Engineer: This site mixes acidic side chains, histidines and exposed backbone with hydrophobic patches, so a binder has to make up for the water it displaces from polar groups while covering the greasy ones. The target is a PolC-type DNA polymerase III from Flavobacteriales, possibly a single domain, and the design is a 94-residue minibinder.

Target sequence: MNWFRRKSYPEFWNTYSSYFKTSQEQQLEHIRFVVFDTETTGLDTKKDRILSIGCIAVEGLKIKVADQLETYVIQDIFNSETVKIHGLLKEGKLTKIDELEAVQQFLAYVKDAVLVAHHAAFDVAMINNALRRLELPKLKNKTLDTGHLFQKTKLDTSKAHFSLDELSKRFNIPLHDRHTASGDAYITALLFLKILSKLTARDQLTLKDLLRPVRVI

Starting binder: SPPPLTDEEKAQVVQDAKEAIAATKKQLKEAVAKIEEEIAEILKKAADGETDDSEEETLQKVQEKEIEINDLKDRAEKRYGRILRAARERLASN

Backbone model:
Amino acid sequence: MNWFRRKSYPEFWNTYSSYFKTSQEQQLEHIRFVVFDTETTGLDTKKDRILSIGCIAVEGLKIKVADQLETYVIQDIFNSETVKIHGLLKEGKLTKIDELEAVQQFLAYVKDAVLVAHHAAFDVAMINNALRRLELPKLKNKTLDTGHLFQKTKLDTSKAHFSLDELSKRFNIPLHDRHTASGDAYITALLFLKILSKLTARDQLTLKDLLRPVRVI
Amino acid sequence: SPPPLTDEEKAQVVQDAKEAIAATKKQLKEAVAKIEEEIAEILKKAADGETDDSEEETLQKVQEKEIEINDLKDRAEKRYGRILRAARERLASN
């Protein structure tokens, strides 16, 4: 046992952590999913920072349109390329918050929901690196990747990886507000539900089934 | 709403977008090259017998790295789209 006292965490983290004291619901109809997407300063999950987060909830296997989160983050970055793109965003009308407040809002919004994203590893890593800068543990939420879930359908085995655009076209999903965090989160939520419909057409699946890795020979 | 852009300010918006796209392309190229080196190391260790991984486990590791490369390419395309959208919106506000 460590001689010193264990590190204590802020109240917002303890509140978030407390949501995970019960066992994980397995019936998809009873799970709250939060589909999310991030806009970032670049492609490096360690060096780059979050500029915005878009989230939308799925509950009862339906998109909850009134249950959304959209945040814009102030980043104090001295990278000239980052400053230029940050300055290209809409001026004057966006309320921006600092990284601590963005993390607080995100954790309070997602609670113990199952997270969903297209290319989820990147977005989760961006959130986890923000948490690490705040000296907080990693996300506790289970996470699903819609690209991974598509592979489970076996509808197209010609490639191991499909873009959001490719799958949106396959499922006839309109690309409104493409390339914004909120727009891409909504598109991904529609894609998620289309994929679930294919996966559950013949089988009753649990969350455990969705989390199981796909083996591609 | 912000005041209309001058011709010089419009030209600067276009230049800033071009530079941001070029920076993202450079970042992508460097990140992909690093992952390709990691793939080469995995394959070399397997060929030299420096791993306990089966042939199937080695191929799975390589496939995961190739997926990571494609994820980066898609993220870059998303960023190009965001840069271009921001520039178009800034120019259209005149």

Analyst: Every structure here is computed, and each effect on binding is judged from those models rather than measured. Mutations are always in the binder, and each variant is compared with the parent, the best design so far.

Engineer: If Arg75 to Asn and Ala76 to Leu go in, is the complex more or less stable?

Analyst: Far less stable, by prediction. In the parent, Arg75 on helix 2 forms a salt bridge with the target's Asp123, hydrogen-bonds to its Thr38 backbone and lies against its Leu43 and Phe122, while Ala76 grazes that leucine. The variant cannot be placed reliably, so its contacts are unknown, and neither mutation can be blamed alone. The parent stays.

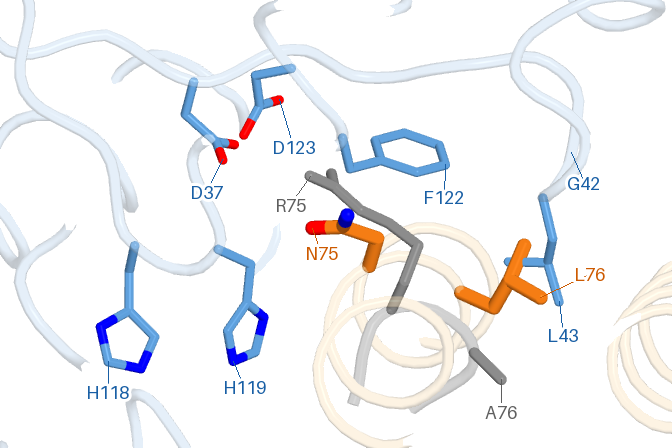
Arg75 to Asn and Ala76 to Leu are laid onto the parent's pose, with old side chains gray, new ones orange and target residues, including Leu43, Phe122 and Asp123, blue. Dashes in these pictures mark polar contacts in a single prediction; some don't hold up in repeat predictions, and the text doesn't count them.

Engineer: Would Leu28 to Met with Arg90 to Ala strengthen the grip?

Analyst: No, predicted binding stays roughly where it is. Met28 on helix 1 covers target Leu43 as leucine does. Ala90 gives up a salt bridge to target Glu91, and some polar contacts shift elsewhere. That bridge seems dispensable, but neither mutation is kept.

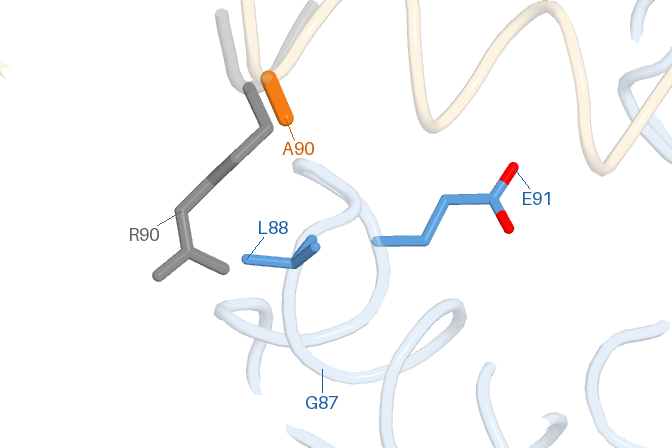
Arg90 to Ala is shown beside target Gly87, Leu88 and Glu91.

Engineer: Does Ala20 to Leu make a better or a worse binder?

Analyst: A better one, in the prediction. Ala20 on helix 1 hardly reaches target Glu81, whereas leucine rests against the target's Glu81, Lys84 and Ile85. The larger side chain probably fills a gap and buries nonpolar surface, which even charged residues offer along their carbon stems. Leu20 joins the parent.

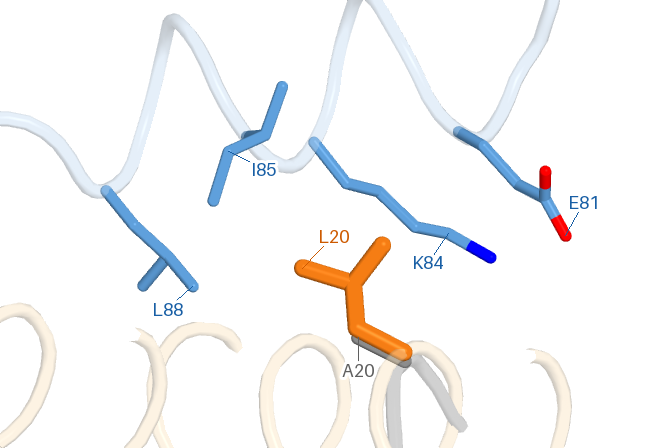
Ala20 to Leu is shown with target Glu81, Lys84, Ile85 and Leu88.

Engineer: If the binder carries Asp71 to Pro and Arg75 to Trp, does binding get stronger?

Analyst: No, it is predicted to weaken sharply. Pro71 touches the target's His119 and His161 without aspartate's hydrogen bonds to them. Trp75 bonds to target Thr40 but loses the links to the target's Asp123 and Thr38. Proline may also strain helix 2, though this pair cannot separate the causes. Both are dropped.

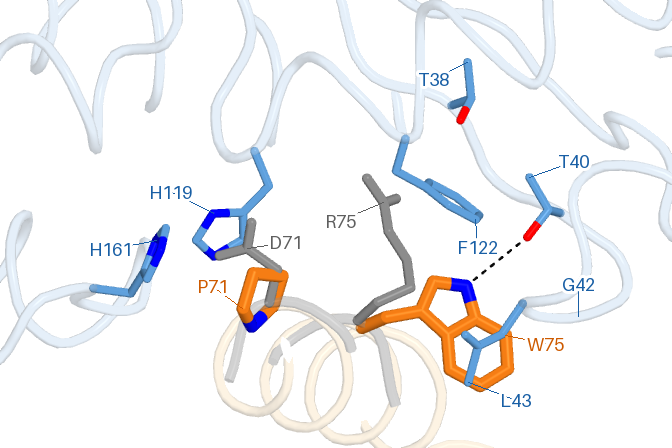
Asp71 to Pro and Arg75 to Trp appear among target Thr40, Leu43, His119, Phe122 and His161.

Engineer: Could Asp71 to Ala weaken the interaction?

Analyst: Unlikely; it is expected to stay similar. Alanine still touches target His119 but cannot hydrogen-bond to it or to target His161. Those bonds apparently add little, perhaps because they only just repay the cost of stripping water from aspartate. The parent keeps Asp71.

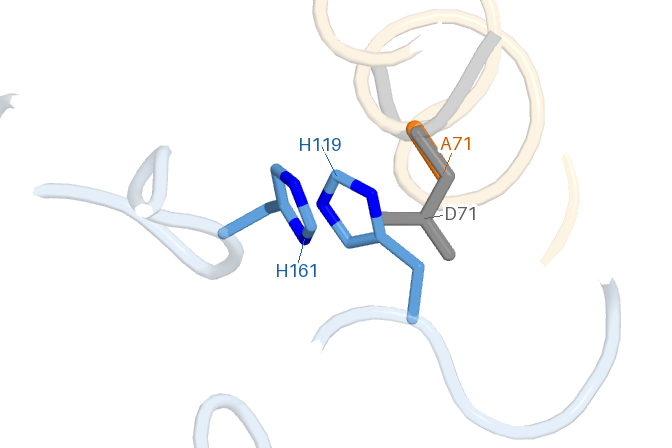
Asp71 to Ala is drawn with target His119 and His161.

Engineer: Would you expect Glu19 to Lys with Ile83 to Leu to destabilise the complex?

Analyst: No, computed stability stays about the same. Lys19 replaces a salt bridge to target Lys84 with a nearby like charge, while Leu83 settles against target Leu88, which isoleucine only brushes. The effects may cancel, or both may be small. Neither is carried forward.

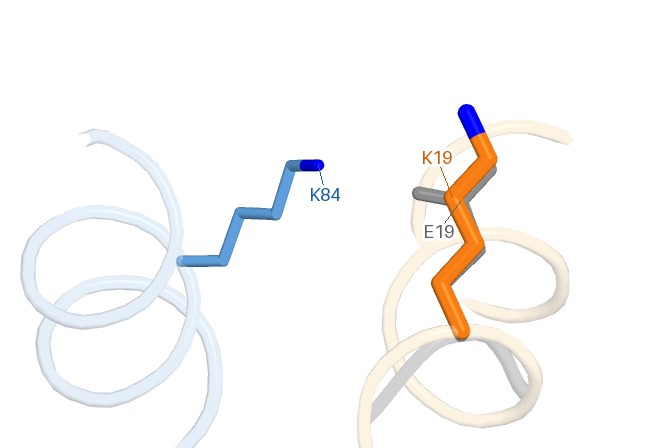
Glu19 to Lys is shown next to target Lys84.

Engineer: With Leu20 to Val and Gln60 to Glu, is the complex more or less stable?

Analyst: About equally stable, as modelled. Val20 holds on to the target's Lys84 and Ile85 but not its Glu81. Glu60 forms a salt bridge with target Arg215, which glutamine scarcely reaches. A smaller hydrophobic residue may suffice at position 20, or the new bridge may hide a loss. The parent is unchanged.

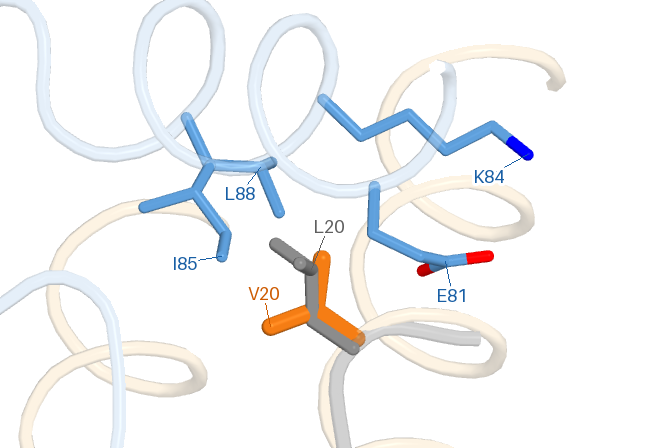
Leu20 to Val appears with target Glu81, Lys84, Ile85 and Leu88.

Engineer: Would Arg75 to Trp alone tighten the hold on the target?

Analyst: No, it greatly weakens the predicted hold. Tryptophan lies against the target's Gly42, Leu43 and Phe122 and bonds to its Thr40, but the Asp123 salt bridge and Thr38 backbone bond are gone. Binder Asp16, Thr24 and Gln27 also lose contacts, suggesting that the bulky ring displaces helix 1. This mutation does heavy damage even without Pro71, so Arg75 stays.

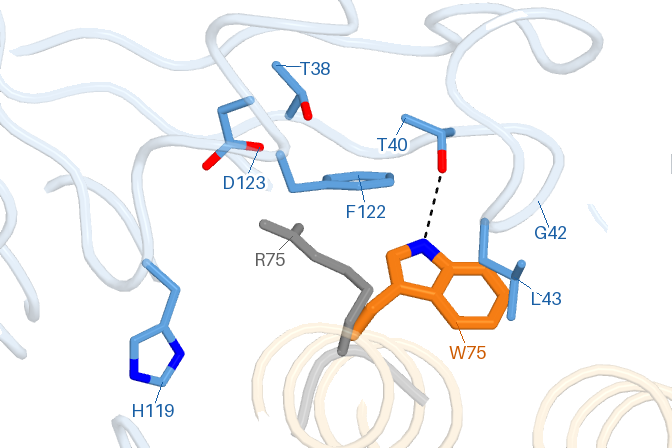
Arg75 to Trp is shown among target Thr38, Thr40, Leu43, Phe122 and Asp123.

Engineer: Do Asp16 to Glu and Arg90 to Trp make the binder better or worse?

Analyst: Neither; the prediction is comparable. Position 16 shifts from target Lys84 to target Ile85. Trp90 keeps arginine's contact with target Leu88 but loses its hydrogen bond to the backbone of target Gly87. Binder Glu19 and Leu20 lose contacts while Val13 gains, so this region seems able to rearrange at little cost. The parent stands.

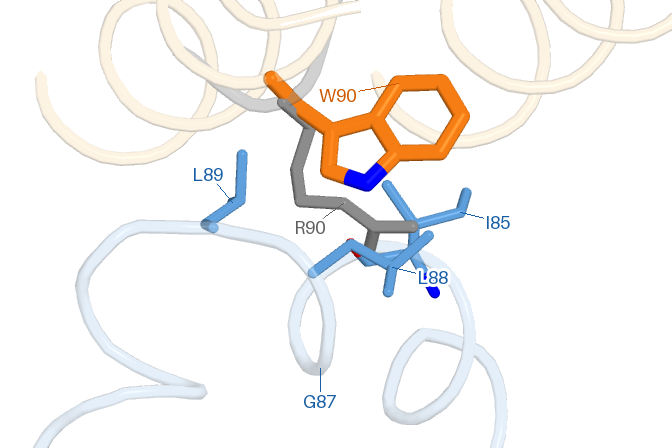
Arg90 to Trp is drawn beside target Ile85, Gly87, Leu88 and Leu89.

Engineer: If the binder has Leu28 to Met and Asp74 to Ala, does it bind more strongly?

Analyst: No, modelled binding weakens instead. Asp74 on helix 2 hydrogen-bonds to the target's His119 and His161 and touches its Ser163, while alanine hardly reaches the histidines. Met28 also slips back from target Leu43. Since Met28 is tolerated in an earlier pairing, losing Asp74 is the likelier cause, though no variant isolates it. Both are discarded.

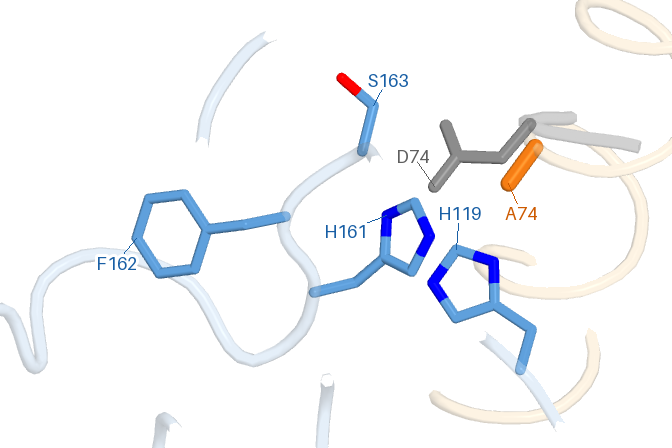
Asp74 to Ala is shown with target His119, His161, Phe162 and Ser163.

Engineer: Could Arg79 to Leu with Arg82 to Thr loosen the interaction?

Analyst: Unlikely; it is computed to stay similar. Leu79 keeps contact with target Gly42 but loses hydrogen bonds to the target backbone at Thr40 and Thr41. Thr82 gives up a salt bridge to target Glu39 and a backbone bond to target His179. Binder Lys78 gains a bridge to target Asp184, which may compensate. These helix 2 arginines look replaceable, although the variant is not adopted.

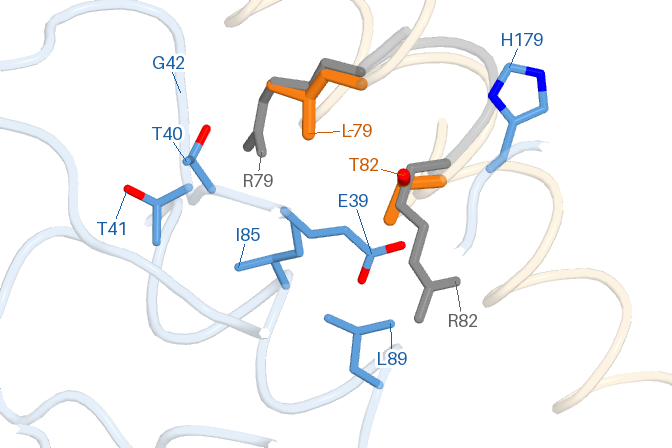
Arg79 to Leu and Arg82 to Thr appear with target Glu39, Thr40, Thr41, Gly42 and His179.

Engineer: Would you expect Leu28 to Lys with Arg75 to Lys to destabilise the complex?

Analyst: Yes, the predicted complex is less stable. Lys28 loses most of leucine's contact with target Leu43. Lys75 still pairs with target Asp123, but its hydrogen bond moves from the target's Thr38 backbone to that of His118, and it too leaves Leu43. Charge alone may not replace arginine's broad, flat tip, though Lys28 could share the blame. Neither is kept.

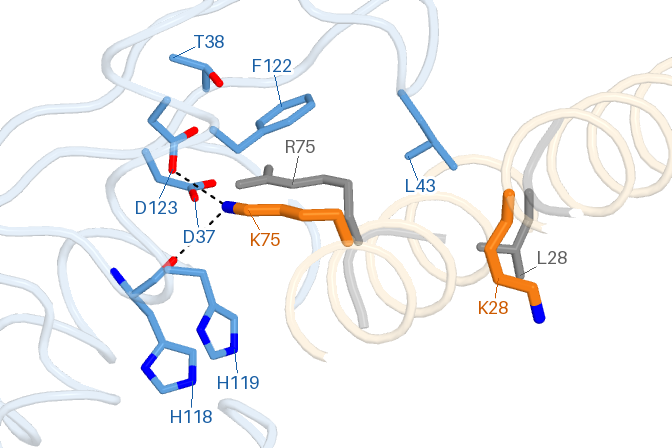
Leu28 to Lys and Arg75 to Lys are drawn with target Thr38, Leu43, His118, Phe122 and Asp123.

Engineer: If Ala17 to Ile goes in, is the complex more or less stable?

Analyst: About equally stable, by prediction. Ala17 on helix 1 only skims target Leu88, and isoleucine finds no lasting contact. The added hydrophobic bulk apparently has nothing to cover, and the parent keeps alanine.

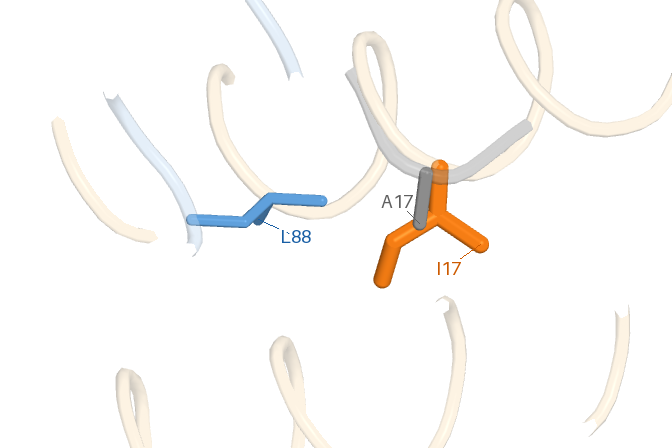
Ala17 to Ile is shown with target Leu88.

Engineer: Would Ala76 to Tyr strengthen the grip?

Analyst: No, it weakens the modelled grip. In this parent Ala76 sits against target Leu43, whereas tyrosine makes only glancing contact. The ring may be too large for the space, but no other contact changes, so the explanation is incomplete. Ala76 stays.

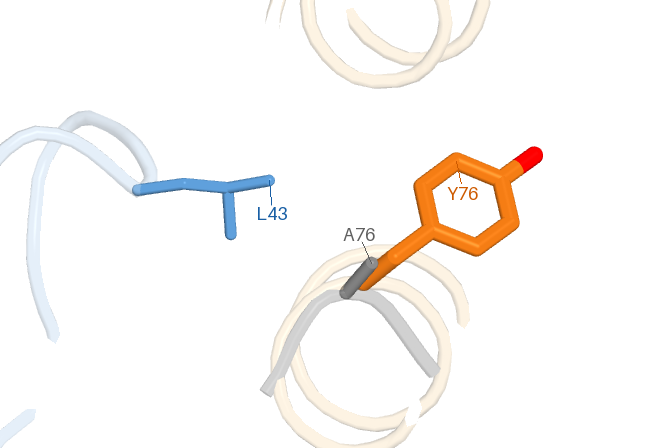
Ala76 to Tyr is drawn beside target Leu43.

Engineer: Do Arg79 to Gln and Arg82 to Phe give a better or a worse binder?

Analyst: A better binder, as predicted. Gln79 hydrogen-bonds to both the backbone and side chain of target Thr40, giving up arginine's contacts with the target's Thr41 and Gly42. Phe82 loses the salt bridge to target Glu39 and the bond to target His179, but still lies against that glutamate and reaches the target's Leu51 and Leu89. Binder Lys78 now bridges to the target's Glu39 and Asp184, and binder Arg75 adds a bond to target Thr40. Plausibly the ring buries hydrophobic surface while lysine takes over the charge pairing, but neither mutation can claim the gain alone. Both enter the parent.

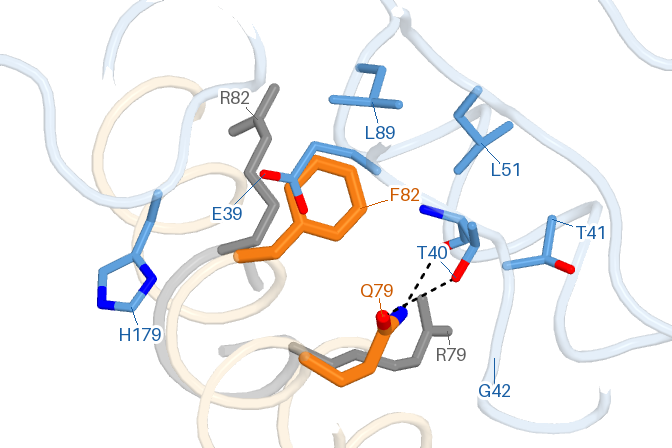
Arg79 to Gln and Arg82 to Phe appear among target Glu39, Thr40, Leu51, Leu89 and His179.

Engineer: If the binder carries Asp71 to His, does binding get stronger?

Analyst: No, it is expected to stay about the same. Histidine preserves the hydrogen bond to target His161 and adds contact with target His119. As with alanine, this suggests that position 71 has little need of its charge. Asp71 remains.

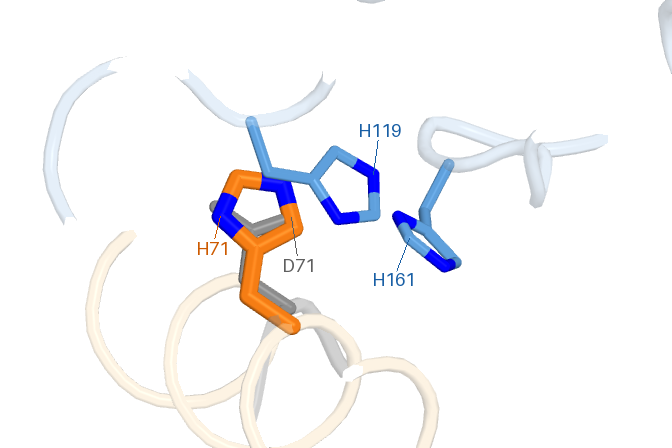
Asp71 to His is shown with target His119 and His161.

Engineer: Which design comes out best overall?

Analyst: The one carrying Ala20 to Leu, Arg79 to Gln and Arg82 to Phe. It is predicted to bind far better than the start, with a confidently modelled interface.

Its sequence is: SPPPLTDEEKAQVVQDAKELIAATKKQLKEAVAKIEEEIAEILKKAADGETDDSEEETLQKVQEKEIEINDLKDRAEKQYGFILRAARERLASN

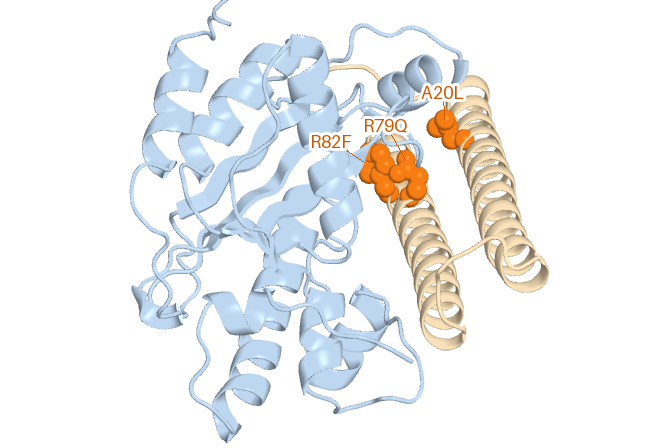
The whole final complex shows the target in pale blue and the binder in pale orange, with the changed side chains Leu20, Gln79 and Phe82 as orange spheres.

Engineer: What does this target want from a binder?

Analyst: The predictions favor a polar centre on helix 2. Arg75 has the strongest support, combining charge pairing with target Asp123, hydrogen bonding and hydrophobic contact. Asp74 probably supplies a needed acceptor for the target's His119 and His161. Lys78 meets the target's acidic Asp37, Glu39 and Asp184, although no variant tests it.

Around that centre, they favor a hydrophobic residue such as leucine at binder position 20, against target Ile85, and neutral, polar Gln79 paired with aromatic Phe82, which reaches the target's Leu51 and Leu89. Target Leu43 seems best served by a small residue at binder position 76 and a nonpolar one at 28, while positions 17, 71 and 90 allow some variety. The predictions argue against replacing Arg75 or putting bulk at 76 and, less certainly, against removing the carboxylate at 74, adding charge at 28 or placing proline within helix 2.